# An antibody Fv against a UPF0033 domain-containing protein

Our target is a UPF0033 domain-containing protein: MKVDREIDLRGEVCPYTFVKSKLALEEMDIGEVLRVRIDYPMAAENVPRSMENEGQEVLEVKEVDKTEWELLLKKKK

Our starting Fv, numbered sequentially along each chain: VH: QVQLVQSGAEVKKPGSSVKVSCKASGGSISNFVVSWVRQAPGQGLEWMGWIFHSVDMTNYAQKFQGRVIITADESSNTAYMELNSLKSEDTAVYYCAKTAGDLSLDDDDDVKLYFDIWGQGTMVTVSS VL: DIVLTQTPLSLPVSLGDQASISCRSSQSLLHSNGNTYLHWYLQKPGQSPKLLIYKVSNRFSGVPDRFSGSGSGTDFTLKISRVEAEDLGVYFCSQISLDGTYTFGAGTKLELK

Predicted structure:
């Protein structure tokens, strides 16, 4: 899987985990993949859901350990 | 500079609802998080929830979940807080407040997450 | 929810005194990005709260240097080196957790003896 951009949002609070992921995707081209790192469980559920509601594609939600997740988000629109 | 101006005082009966407005000037209500914070007479500050309108997100304190609805109207540049099923203990001054921070993607850690601008407050009195 | 406990709840002073206000949290406020979102507000009678100190120790614009904040983890302190009449009012600490929820301490009323 090619990752075109990566951002580290560990320690960020809601809603800025979603907001910063959205802003990063807005700077990218359709078809590109963003990797996002986060460190609280609700973000691992809420950010993917919010991205799908906005029409982006969630390729992966990976639990790295009990305190860290990685999201792969593909820009679709 | 952003300013927040709230609607006037209200007197309500138990069981009714109140909707308080918070009109922004000097910036778009959509571009920042707006929180609602209340203060009963002689008491401390109690956060109720926030809205970030540009990303269509709300968050509510557990105590108010199911009774509070926070909305915004971009065309009037106004946020609203509606509190339902009012009780006498809901008598309070209700503030809207802007969270410091912006929408731009930012690689530094300068998001400060304090309330930098407050409305003047709206007294809501709930009595028979 | 993170509980913030302020002490004392009332702090009677004479003008010129040093004042110290404590805020203790039920759990660490240190985020993995190194930030601690512990803020202090002053509410003067009849007014909205105003920010004094953000992220533990940073004075907001226009706040006199007689105000200082310190602490880490769960224990935080606001100090006023020489109390002036304009400093009277109620002081609140606040925090935001990762889920985007805010909590406030109950407040400390700084008042003349």
């Amino acid at each position: 899987m090619k990752v075109d951009r990566e951002i580290d949002l560990r320690g960020e609070v809601c809603p800025y985990t979603f907001v910063k992921s959205k802003l990063a995707l807005e700077e990218m081209d359709i078809g590109e993949v963003l990797r996002v790192r986060i460190d609280y469980p609700m973000a691992a559920e809420n950010v993917p859901r919010s991205m799908e509601n906005e029409g982006q594609e969630v390729l992966e939600v990976k639990e790295v350990d009990k305190t860290e997740w990685e999201l792969l988000l593909k820009k679709k629109k | 500079q952003v300013q927040l101006v709230q609607s006037g005082a209200e007197v309500k009966k138990p069981g009714s609802s109140v909707k308080v407005s918070c009109k922004a000037s000097g910036g778009s209500i959509s571009n920042f998080v707006v929180s609602w914070v209340r203060q009963a007479p002689g008491q401390g500050l109690e956060w109720m929830g926030w809205i970030f309108h540009s990303v269509d997100m709300t968050n509510y304190a557990q105590k108010f979940q199911g009774r509070v609805i926070i909305t915004a109207d971009e065309s009037s540049n106004t946020a609203y807080m509606e509190l339902n099923s009012l009780k006498s203990e809901d008598t309070a001054v209700y503030y809207c407040a802007k969270t410091a921070g912006d929408l731009s993607l930012d690689d530094d850690d300068d998001v400060k997450l304090y309330f930098d601008i407050w409305g003047q407050g709206t007294m809501v009195t709930v009595s028979s | 929810d993170i509980v913030l406990t302020q002490t004392p709840l009332s702090l009677p002073v004479s003008l010129g005194d040093q004042a110290s206000i404590s805020c203790r949290s039920s759990q660490s406020l240190l985020h993995s990005n190194g930030n601690t979102y512990l803020h202090w507000y002053l509410q003067k009678p009849g007014q909205s709260p105003k920010l004094l100190i953000y992220k533990v120790s940073n004075r907001f614009s226009g706040v006199p240097d007689r105000f200082s904040g310190s602490g880490s983890g769960t224990d935080f302190t606001l100090k006023i080196s020489r109390v002036e009449a304009e400093d009277l009012g109620v002081y609140f600490c606040s925090q935001i957790s990762l889920d985007g929820t805010y909590t406030f301490g109950a407040g400390t009323k700084l008042e003349l003896k």

Every structure and binding effect here comes from computation, and none has been measured.

## CDR-L3 and its neighbours

We begin with heavy-chain L103I and light-chain L98Q. Seemingly, this variant's predicted affinity is higher than the starting design's. Heavy-chain Leu103 only grazes the target, whereas isoleucine settles against its helix at Tyr16, Val19, Lys20 and Leu23. In CDR-L3, Gln98 keeps leucine's packing and backbone hydrogen bond to target Cys14, and its amide adds hydrogen bonds to target Asp39 and the Glu12 backbone. Either replacement could be responsible, and we carry both forward as the running best.

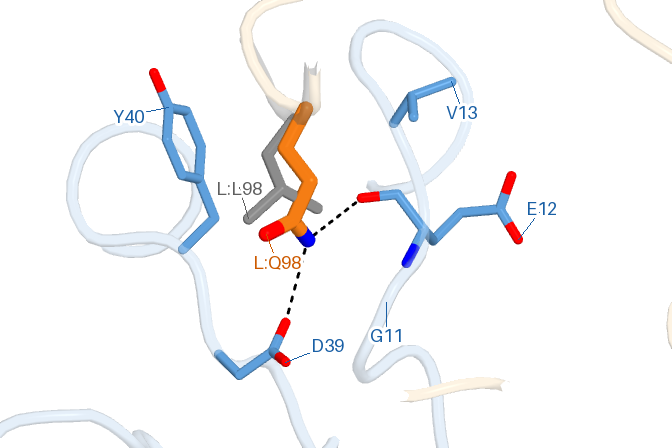
Light-chain L98Q, old side chain gray and new orange, with target Gly11, Glu12, Val13, Asp39 and Tyr40 in blue. These views use one predicted model apiece and draw its polar contacts as dashes; the description keeps to bonds found in a majority of the models.

Next, a note on light-chain H31F and Q98R: predicted binding stays about level. Arg98 still reaches the target's Glu12 backbone and now forms a salt bridge with its Asp39. In CDR-L1, Phe31 trades histidine's hydrogen bond to the target's Gly11 backbone for packing on Val13. These exchanges may be neutral or may cancel. We keep the running best.

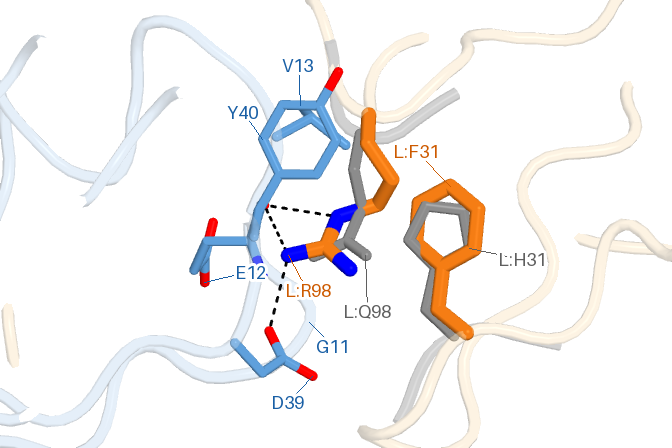
Light-chain Q98R and H31F near target Gly11, Glu12, Val13, Asp39 and Tyr40.

For heavy-chain G101D with light-chain S32L, the computed binding call is a gain. Glycine has no side chain to offer, while Asp101 in CDR-H3 rests against target Tyr16. Light-chain Leu32 gives up serine's hydrogen bonds to target Gly11 and Asp39, and packs on Arg10 and Asp39 instead. Light-chain Gln98 also acquires a backbone hydrogen bond with target Tyr40. Perhaps the added contact outweighs the lost bonds. Both replacements stay.

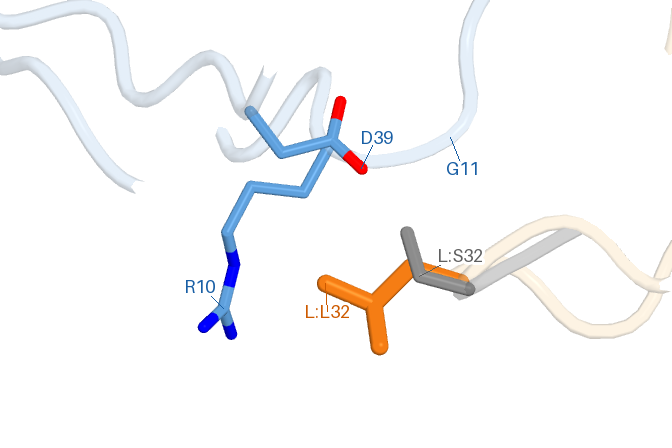
Light-chain S32L beside target Arg10, Gly11 and Asp39.

## Around the target's Val13 to Tyr16

Now take heavy-chain W50N, D108Y and L113R. This binder is predicted to hold the target far more loosely, and it has no reliable pose from which to read new contacts. In the running best, Trp50 covers target Cys14 and Pro15, Leu113 lies on Val13 and Tyr16, and Asp108 merely brushes Lys20. Putting polar groups on that largely nonpolar patch is a plausible cause. We discard all three.

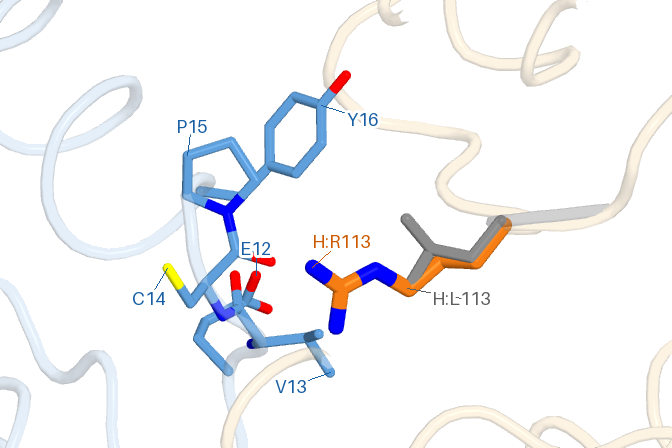
Heavy-chain L113R, laid onto the earlier design's pose, with target Glu12 through Tyr16.

Should we make light-chain H31R and D99S, recognition is expected to deteriorate. Arg31 still touches target Gly11 but lacks histidine's hydrogen bond, and light-chain Gln98 loses its packing there. Ser99, like aspartate, sits against target Met42. Phe31 also lacked that hydrogen bond without a net cost, so the contacts give no clear explanation. Neither replacement is kept.

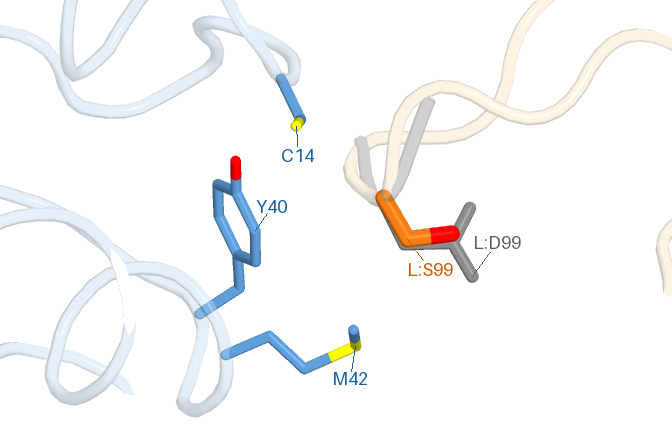
Light-chain D99S with target Cys14, Tyr40 and Met42.

The next trial combines heavy-chain D107N with light-chain H31L and L32Y. Its modelled affinity appears higher than that of the running best. Heavy-chain Asp107 forms a salt bridge with target Arg5, but also sits near the like-charged Glu27. Neutral asparagine sheds both interactions, packs on target Leu23 and makes a backbone hydrogen bond with Lys20.

On the light chain, Tyr32 both packs against target Arg10 and hydrogen-bonds to it, which leucine's side chain cannot do. Leu31 keeps only the packing on target Gly11. Relieved repulsion and a better partner for the arginine may both contribute. All three replacements join the running best.

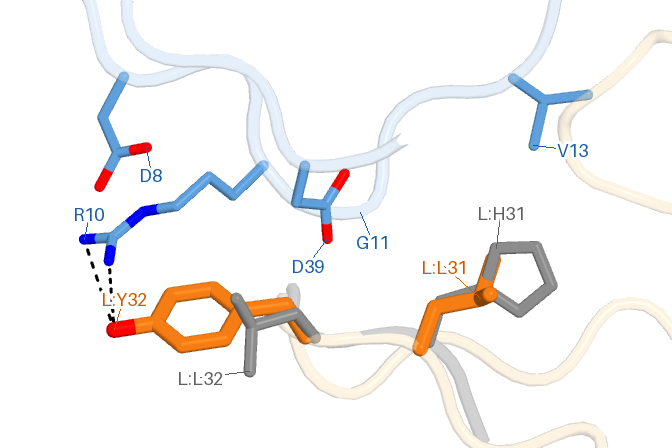
Light-chain L32Y and H31L with target Asp8, Arg10, Gly11, Val13 and Asp39.

As for light-chain Y37W, S97A and D99S, predicted binding goes down. Tyr37 packs on target Val13, but the bulkier tryptophan scarcely reaches it. Position 97 only skims that valine either way, and Ser99 slips off target Met42. Heavy-chain Phe52 and Leu105 also lose target Tyr16, suggesting a disturbance that spreads across the interface. We leave these behind.

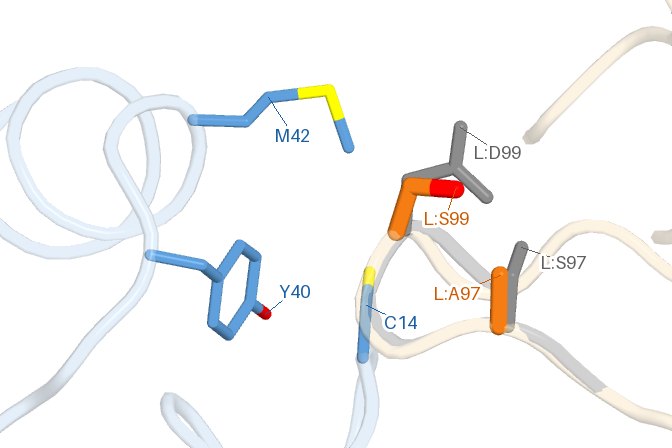
Light-chain D99S and S97A near target Cys14, Tyr40 and Met42.

## The target's Arg10 and Asp39 loops, and the nearby helix

The computed call for heavy-chain N107D and light-chain Q98L, both returns to starting residues, is a loss. Asp107 recovers its salt bridge to target Arg5, along with the unfavorable neighbour Glu27. Leu98 keeps its backbone bond to target Cys14 but loses the hydrogen bonds to Glu12, Asp39 and Tyr40. The salt bridge apparently cannot pay for all this, so Asn107 and Gln98 stay.

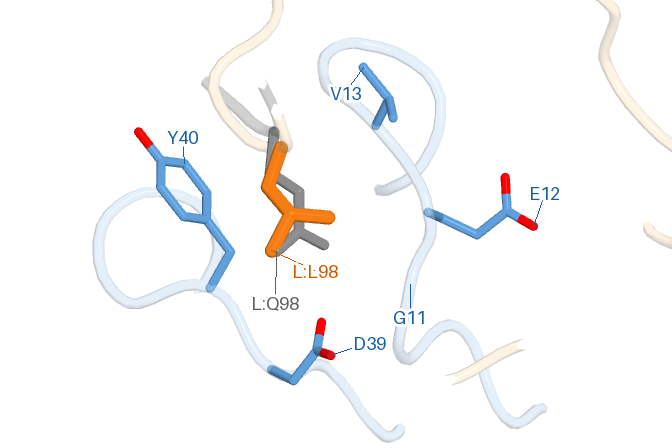
Light-chain Q98L with target Gly11, Glu12, Val13, Asp39 and Tyr40.

With heavy-chain V33A and light-chain Y32S and Q98Y, the binder is predicted to grip more loosely. Heavy-chain position 33, in CDR-H1, is marginal before and after. Light-chain Ser32 regains its bonds to target Gly11 and Asp39 but abandons Arg10. Tyr98 still hydrogen-bonds to target Asp39, yet misses the Glu12 backbone, perhaps because a rigid ring cannot place its polar group as glutamine does. The running best stands.

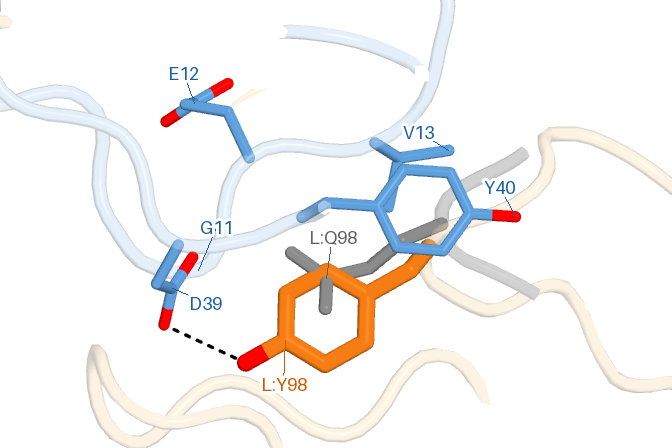
Light-chain Q98Y with target Gly11, Glu12, Val13, Asp39 and Tyr40.

If we make heavy-chain L113F and light-chain L31I, predicted recognition deteriorates sharply. Locally, little changes: Phe113 still meets target Val13 and Tyr16, and Ile31 still meets Gly11. But heavy-chain Asp101 and Leu105 lose target Tyr16, and Asn107 loses its bond with Lys20. The larger ring may displace CDR-H3, although these contacts hardly account for so large a drop. We keep both leucines.

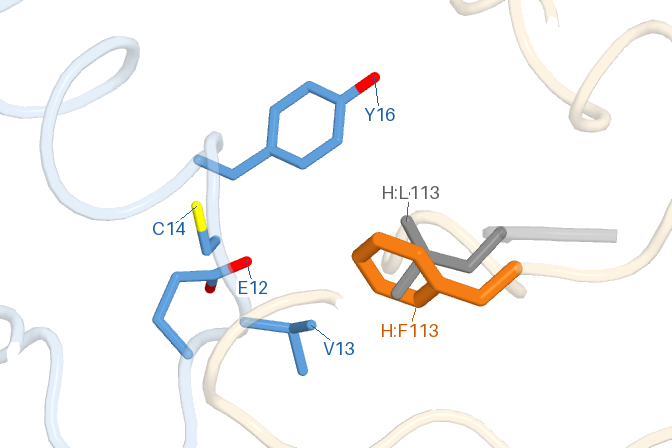
Heavy-chain L113F with target Glu12, Val13, Cys14 and Tyr16.

We turn to light-chain Y32M and Q98N, whose computed affinity seems lower than the running best's. Met32 lies against target Arg10 without tyrosine's hydrogen bond. Asn98 preserves glutamine's other contacts but, being one carbon shorter, no longer bonds to target Asp39. Either missing hydrogen bond could matter, and we adopt neither replacement.

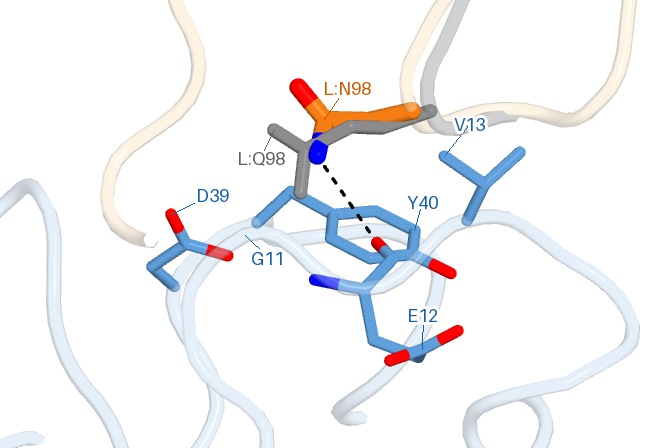
Light-chain Q98N with target Gly11, Glu12, Val13, Asp39 and Tyr40.

Consider heavy-chain V55A with light-chain Y37R and D99E: predicted binding falls. Each keeps its target partner, with Ala55 in CDR-H2 on Phe18, Arg37 on Val13 and Glu99 on Met42. The contacts therefore don't explain the result, though alanine offers less surface and a charge may suit a valine neighbour poorly. Nothing is carried forward.

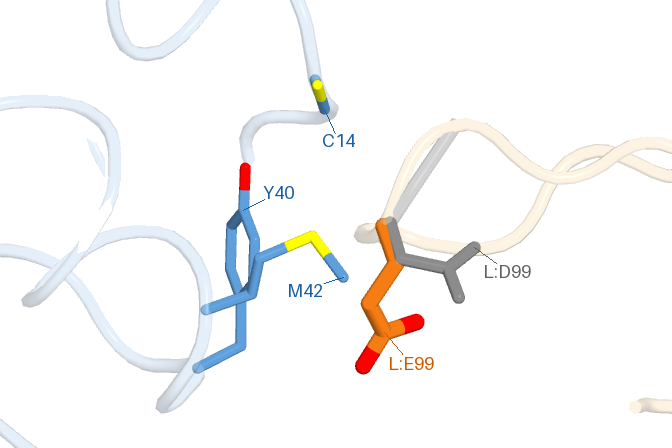
Light-chain D99E with target Cys14, Tyr40 and Met42.

For heavy-chain I103W and light-chain Y32D, the modelled call is a loss. Ile103 by now only grazes the target helix, and tryptophan does reach Val19 and Lys22, but heavy-chain Asn107 loses its bond with target Lys20. Light-chain Asp32 touches target Arg10 without a salt bridge and sits close to Asp39, where repulsion is likely. We set both aside.

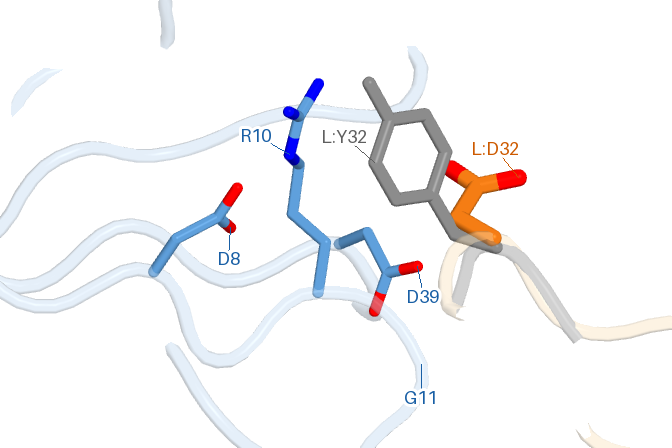
Light-chain Y32D with target Asp8, Arg10, Gly11 and Asp39.

Light-chain Y32S and Q98L together give a binder predicted to hold more loosely. Ser32 again swaps target Arg10 for Gly11 and Asp39, while Leu98 again forfeits the bonds to target Glu12, Asp39 and Tyr40. With the heavy chain unaltered, this trial supports Tyr32 and Gln98 as a pair, without separating them. Both remain.

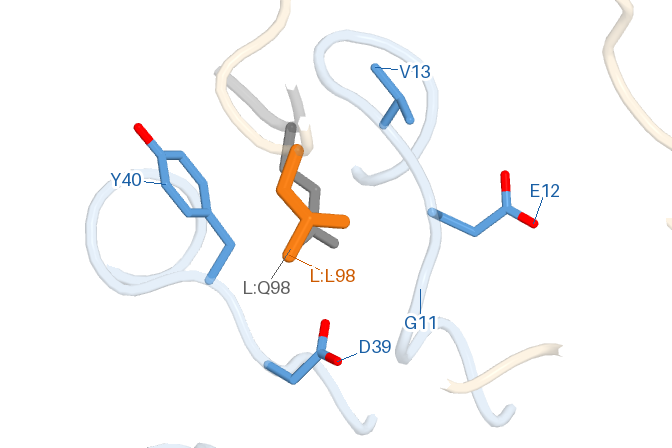
Light-chain Q98L with target Gly11, Glu12, Val13, Asp39 and Tyr40.

## CDR-H2, CDR-H3 and the target's helical face

Should we introduce heavy-chain D102S and L105F with light-chain L31I, recognition is expected to weaken. Leu105 packs on target Tyr16, whereas phenylalanine leaves it and only brushes Leu23. Heavy-chain Asp109 also loses its backbone hydrogen bond with target Lys20. Ser102 stays peripheral to target Tyr16, and Ile31 stays on Gly11. The ring may fit poorly, but Ile31 has appeared in a weaker prediction before. We keep none.

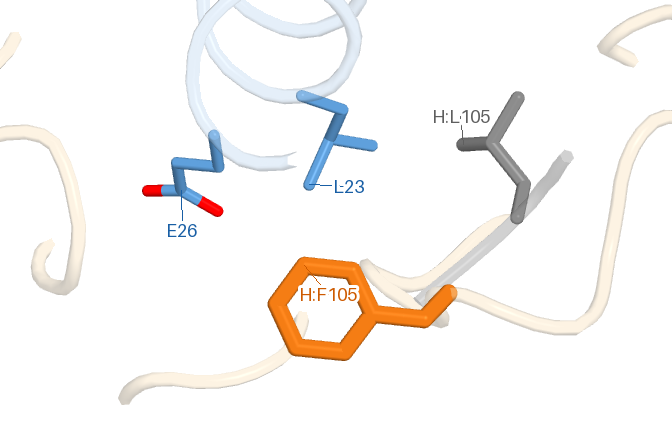
Heavy-chain L105F, with the old binder laid onto the new pose, near target Leu23 and Glu26.

Next come heavy-chain F52V and light-chain Y32P, and predicted affinity looks far lower than the running best's. Phe52 spans target Pro15, Tyr16 and Val19, while the smaller valine hardly reaches Pro15. Light-chain Pro32 loses target Arg10 and constrains its own loop's backbone. CDR-H3 also sheds contacts with target Tyr16 and Lys20. Removing aromatic support from both chains probably unsettles the whole fit, so both rings stay.

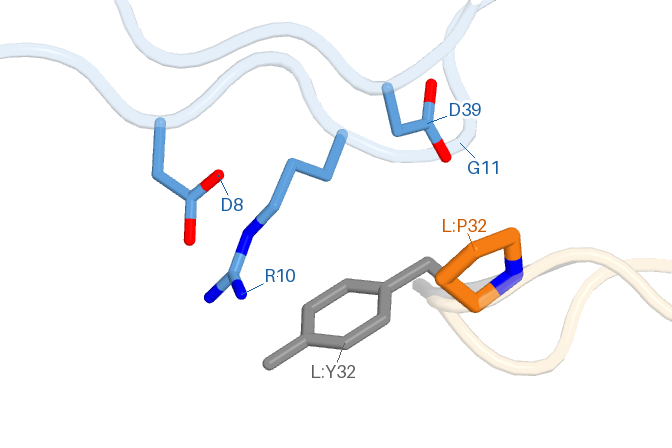
Light-chain Y32P with target Asp8, Arg10, Gly11 and Asp39.

On heavy-chain V55W, D109Q and L113W, the prediction is that binding goes down. Trp55 extends from target Phe18 to Val19 and Lys22. Gln109 exchanges a backbone bond with target Lys20 for packing on Tyr16. Trp113 keeps target Val13 but moves from Tyr16 to Pro15, and heavy-chain Asp101 loses Tyr16, as it does with Phe113. A ring at 113 may crowd this spot. The running best is unchanged.

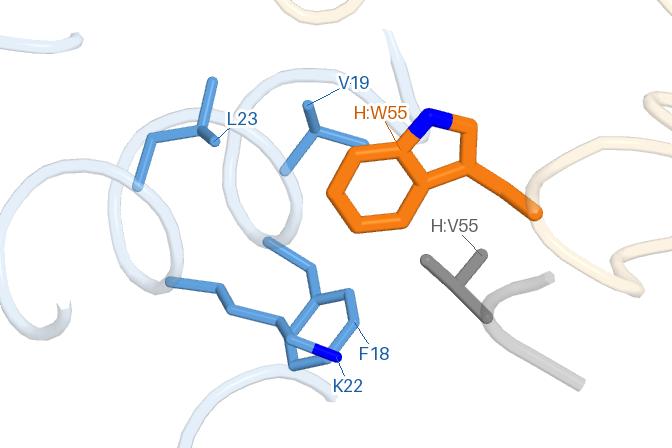
Heavy-chain V55W with target Phe18, Val19, Lys22 and Leu23.

For heavy-chain L105V and light-chain Y37F, the computed call is essentially no change. Val105 keeps leucine's contact with target Tyr16, and Phe37 keeps tyrosine's with Val13. This suggests that a smaller aliphatic group suffices at 105 and that the hydroxyl at 37 adds little. We stay with the running best.

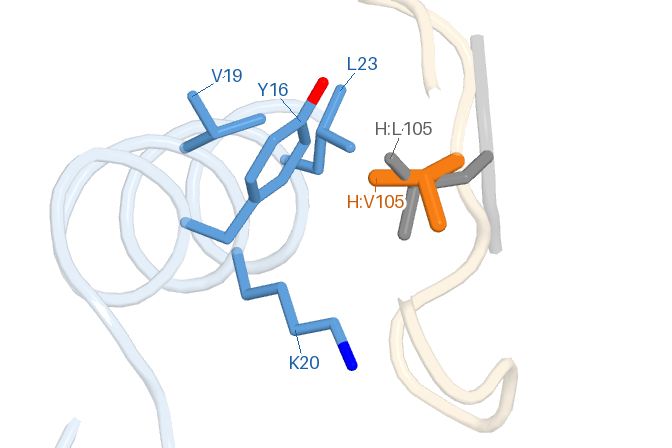
Heavy-chain L105V with target Tyr16, Val19, Lys20 and Leu23.

## The whole interface

The best design overall comes from the sixth trial. It carries heavy-chain G101D, L103I and D107N, and light-chain H31L, S32Y and L98Q. Its modelled interface is confident, and its predicted binding is far better than at the start.

Its sequence is: VH: QVQLVQSGAEVKKPGSSVKVSCKASGGSISNFVVSWVRQAPGQGLEWMGWIFHSVDMTNYAQKFQGRVIITADESSNTAYMELNSLKSEDTAVYYCAKTADDISLDNDDDVKLYFDIWGQGTMVTVSS VL: DIVLTQTPLSLPVSLGDQASISCRSSQSLLLYNGNTYLHWYLQKPGQSPKLLIYKVSNRFSGVPDRFSGSGSGTDFTLKISRVEAEDLGVYFCSQISQDGTYTFGAGTKLELK

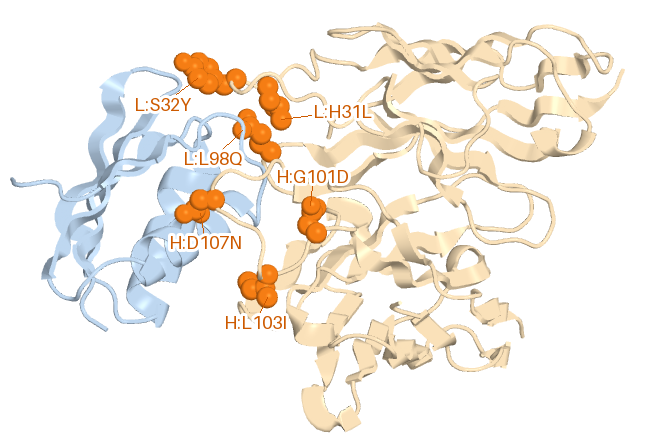
The final complex, target pale blue and binder pale orange, with side chains that differ from the start as orange spheres.

So what does this target want? Since replacements always came in groups, our answers are inferences.

Along the target's Arg10 and Asp39 loops, the predictions favor well-placed hydrogen bonds. Light-chain 98 suits a long, flexible donor that reaches both target Glu12 and Asp39: glutamine, or possibly arginine. Light-chain 32 suits tyrosine, which packs on and bonds to target Arg10, while light-chain Leu31 and Asn33 flank Gly11.

From target Val13 to Val19, they favor nonpolar side chains of fitting size. That means aromatics at heavy-chain 50 and 52, leucine at heavy-chain 113, leucine or valine at heavy-chain 105, and tyrosine or phenylalanine at light-chain 37. Heavy-chain Asp101 adds contact with target Tyr16, and farther along the helix, neutral heavy-chain Asn107 meets Lys20 and Leu23.

The predictions discourage acids close to target Asp39 or Glu27, charges against Val13, shrinking the heavy-chain aromatics, and bulky rings at heavy-chain 103, 105 or 113. An extra contact or salt bridge is not enough on its own; the favored designs add theirs while preserving the fit around target Val13 and Tyr16.